# Editing a minibinder against a bacterial DUF4365 domain-containing protein

The target was a bacterial DUF4365 domain-containing protein.

Target sequence: MAQRHLISIDAKFKKPSKQIDKKYSSDYDFYIENNKKIIKVEIKASRAINTKIRGGLETKALSFDSGEPYWMNFQQIKLGIANVFIFVGVWVDKIIYWVLTNKEVKQCPIRSHQHRGGIEYQIGITGKNISDFQKFLVEPAELVEIIKSKIK

Starting binder sequence: QSLSREEIEIELYVLLQLLIQELGIRISAKEMAKIVEDVADRYFKNPKIDVRAVARELLIRAYRASQ

Co-folded model of the target and the binder:
């Protein structure tokens, strides 16, 4: 998970604890304080993996503008606790952030997976559908303010 | 909880990209992947290493070798 990286971007991302949320059970990654409330944040990160090449991770180092087909897979998305999700797409030379509320995740063309513990969601992003996520793009410096604007 | 190899490598790519911007240097995608693999190997042998310092040193060495 890309947890340390967010703190280095903006100190307003705080580590949760039972002192801040008595029901906290390691089921979200960060919180943001907003008007005496907390916004619960979950982070999912995926590398852009070339779908045509088999090999070690160093042979799959994919630059953003290579034109090669890729797959990013954001799995184990559970909508019951976090208010907002940050999806982090990682290329060798670029990092992209998407911010979606739990409602926005449900509106995506996503796969759901029924398990004993409930429904888990999955978002796959490829070169063919990445434009569908453009409206969720957020520059890292704007993450906290955009999250606050989406969660009143 | 301990991080998986994949999770560590994702964090390292993010760290390296920030360091490259900080240092004002350019590193090829192949060299980036080699450094990520090297730092990840070191981290799993000794999780107490100063990952940022090691990554920074390796980036500077790779940059100098390419000049």
């Amino acid at each position: 998970m890309a947890q340390r990286h967010l703190i280095s971007i903006d100190a307003k991302f705080k580590k949760p604890s039972k002192q801040i949320d008595k029901k906290y059970s390691s089921d979200y990654d960060f919180y943001i304080e907003n008007n005496k409330k907390i916004i619960k944040v979950e982070i999912k990160a995926s590398r852009a993996i070339n779908t045509k090449i088999r090999g070690g991770l160093e042979t799959k180092a994919l630059s953003f503008d290579s034109g090669e087909p890729y797959w990013m897979n954001f799995q184990q998305i559970k909508l019951g606790i976090a208010n907002v999700f940050i999806f982090v797409g990682v290329w060798v030379d670029k990092i992209i952030y998407w911010v979606l509320t739990n409602k926005e995740v449900k509106q995506c063309p996503i796969r759901s997976h029924q398990h004993r513990g409930g429904i888990e969601y999955q978002i796959g992003i490829t070169g063919k559908n990445i434009s569908d996520f453009q409206k969720f793009l957020v520059e890292p410096a704007e993450l906290v303010e955009i999250i606050k604007s989406k969660i009143k | 909880q301990s991080l998986s190899r994949e999770e560590i490598e994702i964090e390292l790519y993010v760290l390296l990209q920030l360091l490259i911007q900080e240092l004002g240097i350019r590193i090829s995608a192949k060299e980036m992947a080699k450094i990520v693999e090297d730092v990840a190997d070191r981290y799993f042998k000794n999780p107490k290493i100063d990952v940022r310092a090691v990554a920074r040193e390796l980036l500077i060495r790779a940059y100098r070798a390419s000049q």

All structures, and all verdicts on whether an edit strengthened, weakened or maintained binding, were computed rather than measured.

## Design 1: glutamate 11 to arginine, leucine 18 to glutamate

These edits to the binder's first helix lowered predicted affinity relative to the start. One reversed a charge and the other made a hydrophobic position acidic. Neither binder could be placed reliably on the target, so no contacts explained the decline.

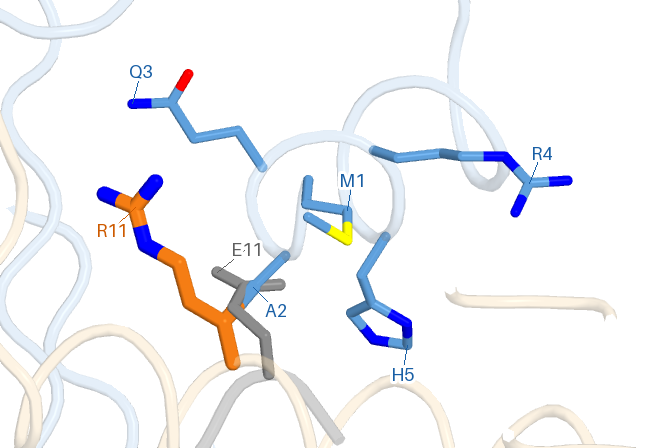
Glutamate 11 to arginine near target Met1, Arg4 and His5, with the old side chain gray, the new one orange and target residues blue. Dashes in these pictures mark polar contacts in a single prediction; a bond that most other predictions lack is treated as absent in the text.

## Design 2: glutamate 7 to tyrosine, glutamate 9 to alanine, glutamate 11 to leucine, alanine 29 to tyrosine

This set was expected to hurt binding. It stripped three negative charges from the first helix and put an aromatic ring on the second. The binder's placement remained uncertain, as did the cause of the loss.

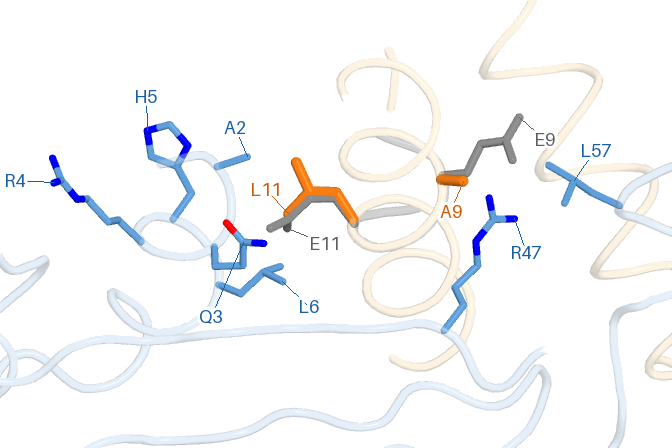
Glutamate 11 to leucine and glutamate 9 to alanine, with target His5, Arg47 and Leu57.

## Design 3: glutamine 17 to tyrosine

Predicted affinity was lower with this single edit. An aromatic ring replaced a flexible amide on the first helix, but there was no dependable model of the complex to show why that mattered.

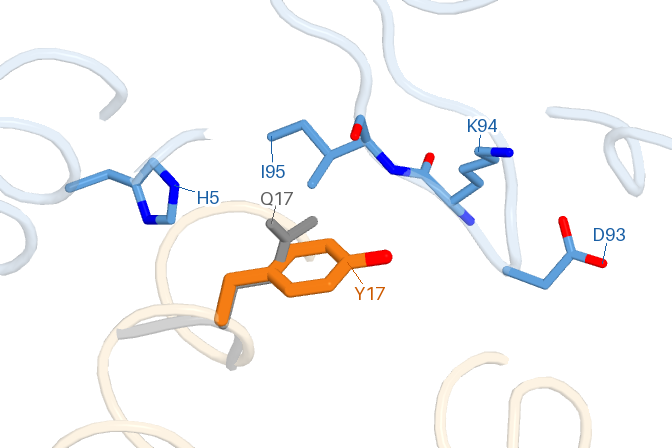
An overlay of glutamine 17 to tyrosine, near target His5, Lys94 and Ile95.

## Design 4: glutamate 9 to aspartate

The edit left predicted affinity about the same. It shortened a first-helix side chain while preserving its charge, and the binder still had no clear position on the target. The starting sequence was retained.

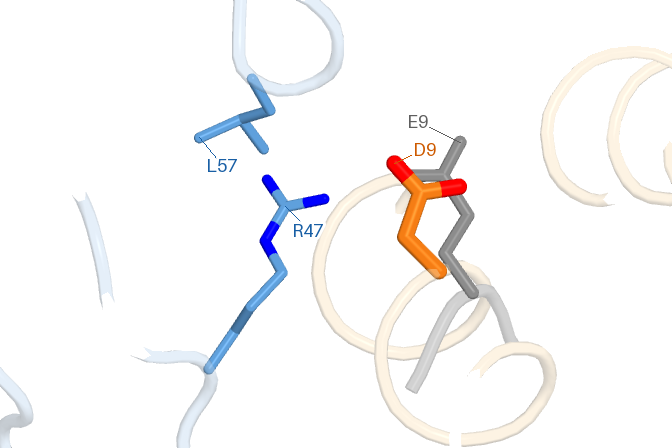
Glutamate 9 to aspartate, beside target Arg47 and Leu57.

## Design 5: tyrosine 13 to aspartate, valine 14 to glutamine, methionine 32 to valine, alanine 33 to arginine

Together these edits were expected to reduce affinity. They made the first two helices more polar, perhaps removing useful hydrophobic surface, though no trustworthy contacts supported that reading. The start remained the best design so far.

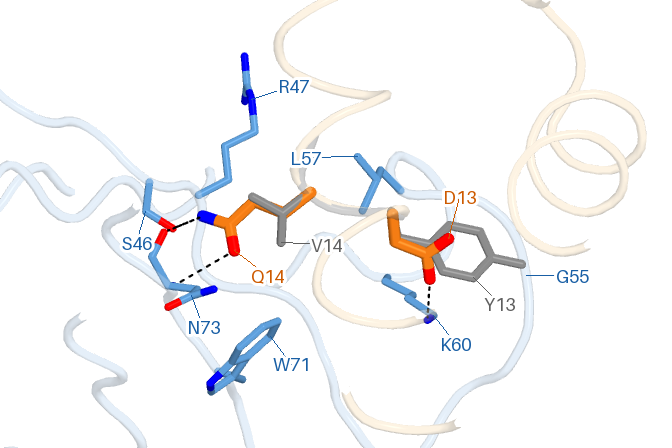
Valine 14 to glutamine and tyrosine 13 to aspartate, overlaid near target Arg47, Leu57 and Trp71.

## Design 6: leucine 18 to threonine, methionine 32 to arginine

Predicted affinity was higher, and both edits were carried forward. The modelled binder now took up a definite position, with Arg32 on its second helix resting against target Val92 and Asp93. Arginine has a long hydrocarbon stem and a positive tip, which may suit a valine next to an acid, although no salt bridge appeared. Binder Thr18 made no consistent contact, but the two edits' contributions could not be separated.

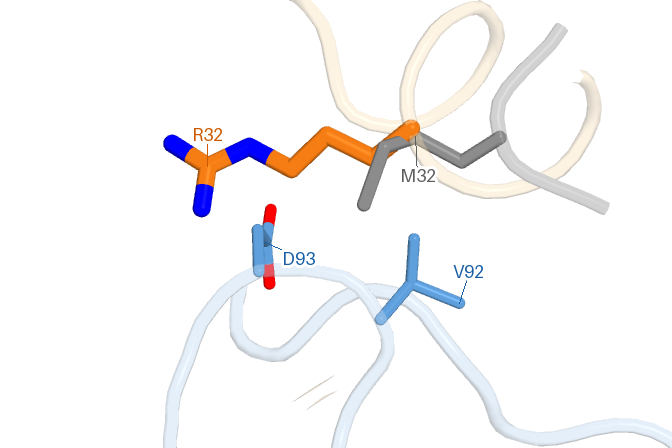
Methionine 32 to arginine, beside target Val92 and Asp93.

## Design 7: glutamate 6 to aspartate, alanine 29 to asparagine

This pair was expected to enhance affinity and gave the best design so far. On the first helix, Asp6 preserved the glutamate's salt bridge to target Arg47 but gave up its packing there. On the second, Asn29 lay against target Val92 and Asp93 as alanine had, and added a hydrogen bond to Asp93. That bond, impossible for a methyl side chain, was a plausible contributor, though neither edit was tested alone.

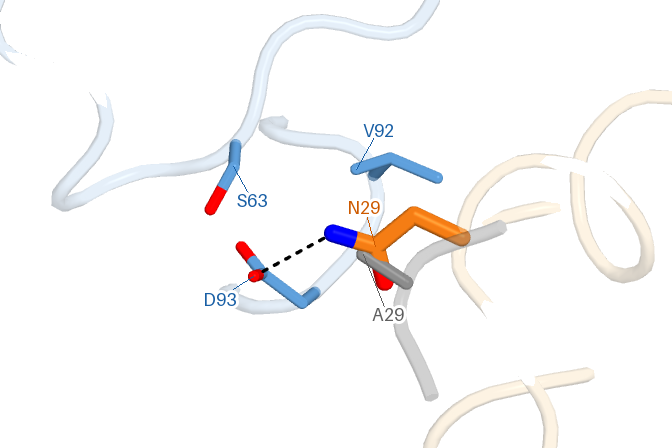
Alanine 29 to asparagine, with target Ser63, Val92 and Asp93.

## Design 8: glutamate 11 to phenylalanine, tyrosine 13 to phenylalanine, alanine 33 to arginine, lysine 34 to arginine

Predicted affinity was far lower, and the edits were discarded. Beforehand, binder Glu11 had touched target Met1, Tyr13 had covered target Val90 and Val92, and Ala33 had met target Leu57, while Lys34 had no regular partner. Afterwards the binder could not be positioned reliably. A bulky, charged arginine may have fitted poorly beside the target's leucine, but any of the edits could have contributed.

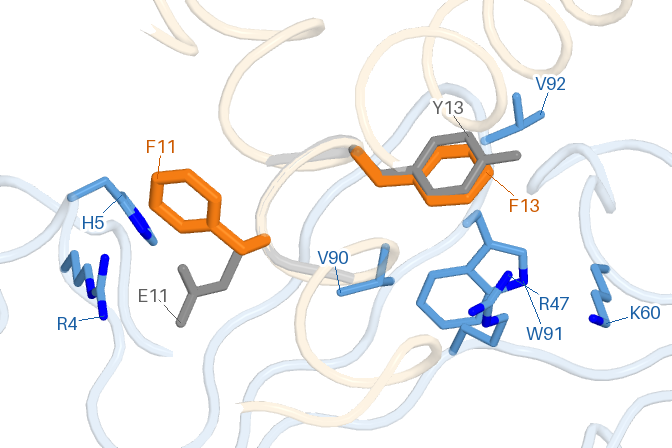
Tyrosine 13 and glutamate 11, each to phenylalanine, overlaid near target His5, Arg47 and Val92.

## Design 9: serine 2 to isoleucine, tyrosine 13 to phenylalanine, glutamine 21 to arginine, asparagine 29 to proline

The combination was expected to hurt binding and was not kept. Binder positions 2 and 21 had no lasting contacts before or after. Phe13 added target Arg47 to its valine contacts, and binder Gln17 gained hydrogen bonds to the target backbone. Pro29, however, held only target Val92 and lost Asp93. Proline cannot donate a hydrogen bond and can distort a helix, which may have outweighed the gains.

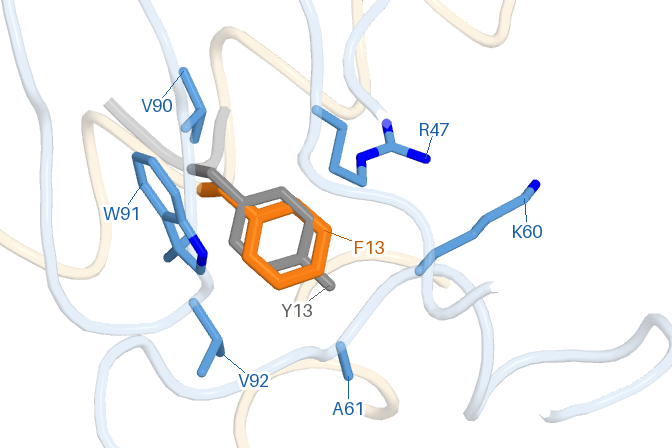
Tyrosine 13 to phenylalanine, among target Arg47, Val90 and Val92.

## Design 10: leucine 3 to methionine, tyrosine 13 to phenylalanine, valine 14 to isoleucine, asparagine 29 to proline

Predicted affinity fell below that of design 7, which stayed the best design so far. Binder Ile14 reached target Val90 as well as His5 and Ile95, Phe13 traded target Val90 for Arg47, and Met3 only grazed target Met1, where leucine had packed. Pro29 again lost the hydrogen bond to target Asp93. Proline was thus a suspect, although both designs containing it also carried Phe13.

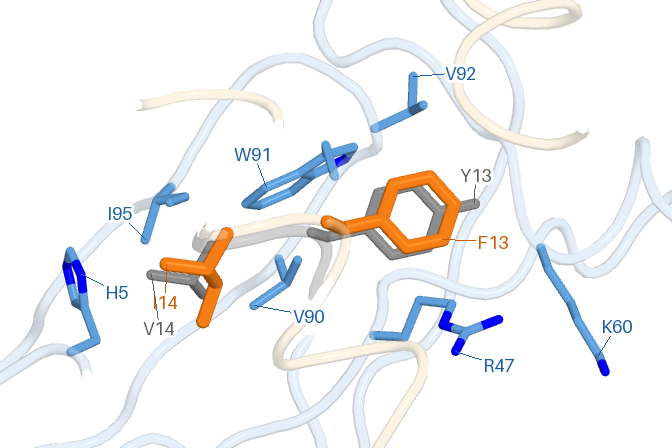
Tyrosine 13 to phenylalanine and valine 14 to isoleucine, with target His5, Arg47, Val90 and Ile95.

## Design 11: aspartate 6 to asparagine, threonine 18 to tyrosine, glutamate 37 to aspartate, phenylalanine 44 to glutamine

These edits were expected to help, and all were kept. Where Thr18 had lacked a partner, Tyr18 reached from the first helix to target His5, Ile9 and Ile95 and hydrogen-bonded to target Tyr97. A ring tipped with a hydroxyl suits such a mostly hydrophobic patch with a polar group nearby. Binder Gln17 also bonded to the backbone of target Trp91 and Val92.

Meanwhile, Asn6 lost the salt bridge to target Arg47, Asp37 drew back from target Leu57, and position 44 stayed out of the interface. The tyrosine offered the likeliest explanation, but it was not isolated.

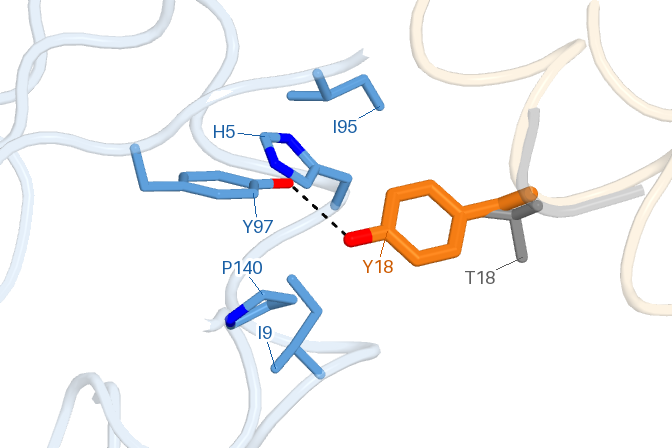
Threonine 18 to tyrosine, with target His5, Ile9, Ile95 and Tyr97.

## Design 12: isoleucine 10 to threonine

This edit alone raised predicted affinity, giving the best design so far. Ile10, on the first helix, had lain against target Ala45, Ser46 and Arg47. Thr10 touched target Arg47 and Val90 and hydrogen-bonded to the arginine, while binder Tyr13 gained contact with target Ala61. Threonine is branched like isoleucine but smaller and polar, so it probably fitted this partly polar strand better.

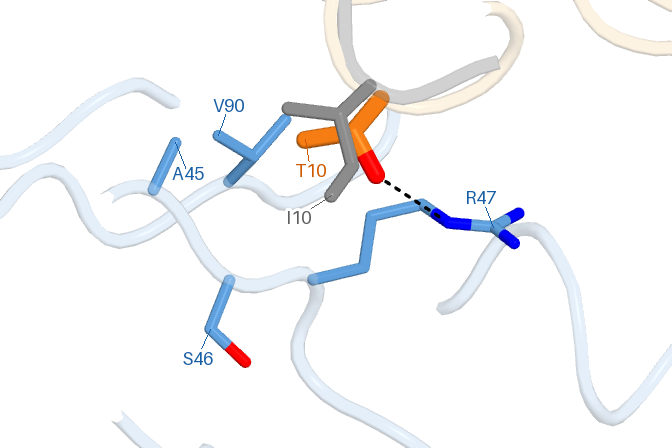
Isoleucine 10 to threonine, beside target Ala45, Ser46, Arg47 and Val90.

## Design 13: glutamate 9 to glutamine, glutamate 11 to lysine, leucine 15 to asparagine, asparagine 29 to arginine

This set was expected to reduce affinity sharply and was dropped. The binder lost Glu9's salt bridge to target Arg47, Glu11's hydrogen bonds to the backbone of target Met1 and Ala2, and Asn29's bond to target Asp93. It settled in a different arrangement, with Lys11 and Asn15 at target Asp65 and Arg29 at target Glu142. The new salt bridges apparently did not make up for leaving the original site.

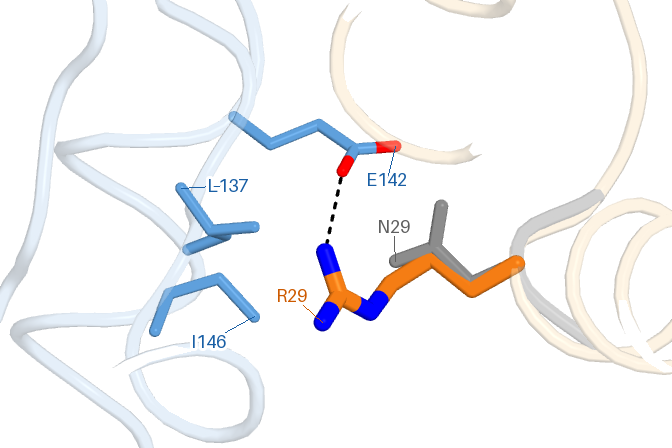
An overlay of asparagine 29 to arginine, with target Leu137, Glu142 and Ile146.

## Design 14: glutamate 9 to arginine, tyrosine 18 to arginine, arginine 32 to serine, aspartate 37 to glutamate

Predicted affinity was much lower, so design 12 stood. No credible complex emerged, leaving only the old contacts as clues. Arg9 would put a positive charge by target Arg47, Arg18 would bring one to target Ile9 and Ile95, and Ser32 might be too short to reach target Val92.

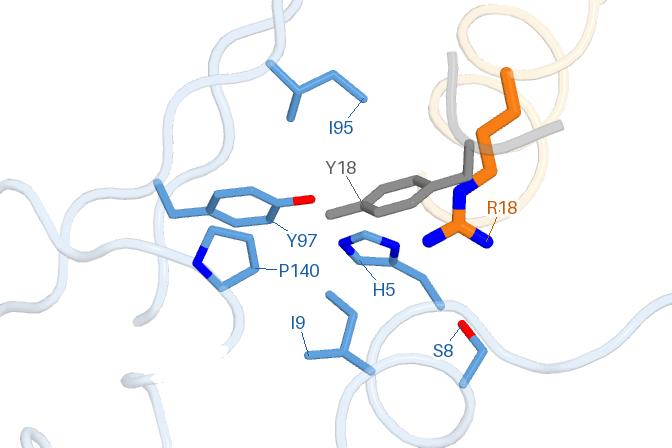
Tyrosine 18 to arginine, near target Ile9, Ile95 and Tyr97.

## Design 15: leucine 3 to methionine, tyrosine 13 to phenylalanine, valine 14 to isoleucine, alanine 33 to isoleucine

The group was expected to enhance affinity and was carried forward. Ala33 on the second helix had by now no stable contact, whereas Ile33 nestled among target Leu57, Glu58, Ala61 and Val92. Phe13 exchanged target Ala61 for Leu57, Met3 in the binder's opening loop met target Met1, and Ile14 kept the valine's partners. Binder Thr10 and Gln17 lost their hydrogen bonds, suggesting that added hydrophobic packing more than compensated.

Three of these edits had accompanied Pro29 in design 10. The contrast pointed toward Ile33 helping and proline hurting, although the surrounding sequence had also changed.

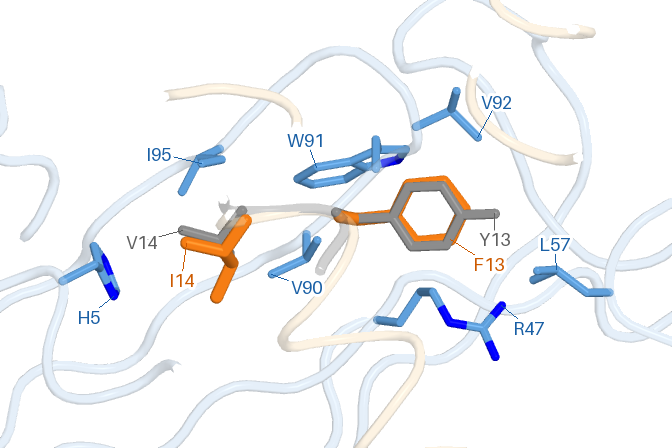
Tyrosine 13 to phenylalanine and valine 14 to isoleucine, with target His5, Leu57, Val92 and Ile95.

## Design 16: phenylalanine 13 to arginine, asparagine 29 to phenylalanine, isoleucine 33 to methionine, tyrosine 43 to alanine

A large drop in predicted affinity ruled this design out. Its position on the target was unresolved. Arg13 replaced a ring that had touched target Arg47, Leu57 and Val92, possibly introducing repulsion, and Phe29 could not reproduce the hydrogen bond to target Asp93. Met33 may also have altered the packing, whereas Tyr43 had only brushed target Met1.

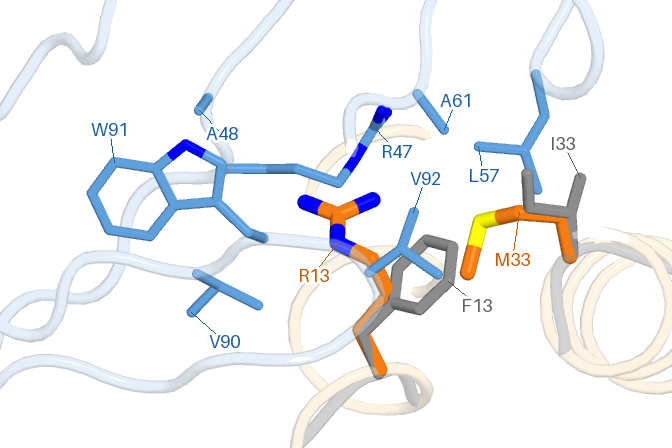
Phenylalanine 13 to arginine and isoleucine 33 to methionine, overlaid near target Arg47, Leu57 and Val92.

## Design 17: glutamate 9 to isoleucine, isoleucine 14 to tyrosine, tyrosine 18 to phenylalanine, isoleucine 33 to alanine

These edits were expected to hurt binding greatly and were set aside. Phe18 retained its packing but lost the hydrogen bond to target Tyr97, which binder Tyr14 took over while losing target Val90. Ile9 touched target Arg47 without a salt bridge, and Ala33 kept only target Glu58. Losing both a charge pair and hydrophobic packing could account for the decline.

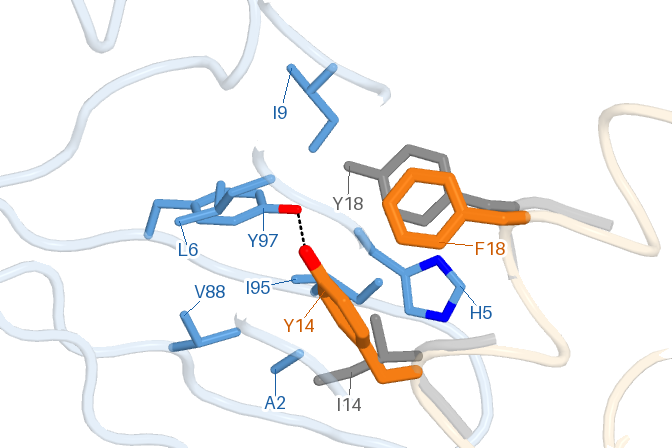
Isoleucine 14 to tyrosine and tyrosine 18 to phenylalanine, with target His5, Ile95 and Tyr97.

## Design 18: methionine 3 to leucine, isoleucine 20 to methionine, aspartate 37 to asparagine, glutamate 57 to aspartate

Predicted affinity was essentially unchanged, and the edits were not adopted. Asn37 stayed against target Leu57 and added a hydrogen bond to target Glu58, while Leu3 lost touch with target Met1. Binder positions 20 and 57 remained outside the interface. The gain and loss may have cancelled, or neither mattered much.

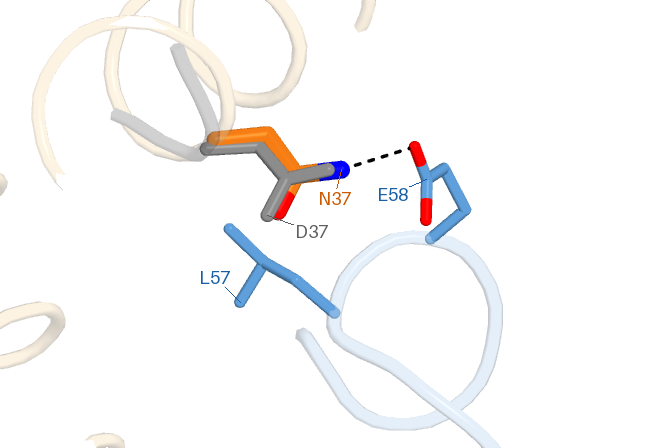
Aspartate 37 to asparagine, beside target Leu57 and Glu58.

## What the predictions favor

Design 15 was the best overall, with far higher predicted affinity than the start and a confidently modelled interface.

Final binder sequence: QSMSRNEIETELFILLQYLIQELGIRISNKERIKIVDDVADRYQKNPKIDVRAVARELLIRAYRASQ

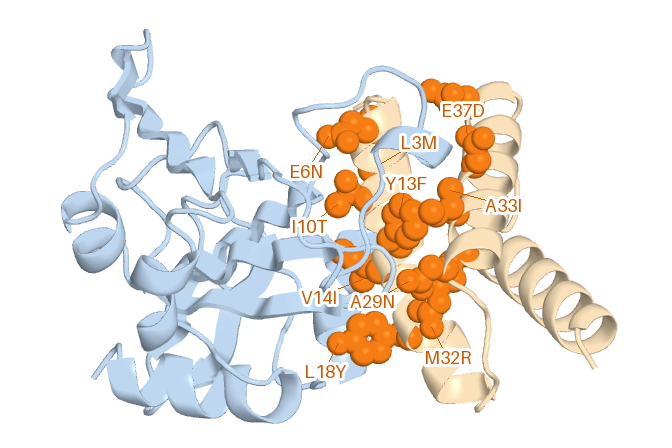
The final complex, with the target pale blue, the binder pale orange and side chains that differ from the start as orange spheres.

The predictions favor a hydrophobic face spanning the binder's first two helices. It needs an aromatic ring at 13 against target Arg47, Leu57 and Val92, a branched aliphatic residue at 14 against target Val90 and Ile95, and isoleucine at 33 by target Leu57, Ala61 and Val92. Tyrosine at 18 extends this face to target Ile9 and Tyr97.

Around it, they favor glutamate at 9 and a small polar threonine at 10 facing target Arg47, glutamate at 11 by the target's first residues, and asparagine at 29 with arginine at 32 on the target's Val92–Asp93 loop.

They argue against removing the acid at binder position 9, placing proline or bulky residues at 29, and putting positive charge at 11, 13, 18 or 33. These warnings came from designs with several edits, so each is an inference about the individual position.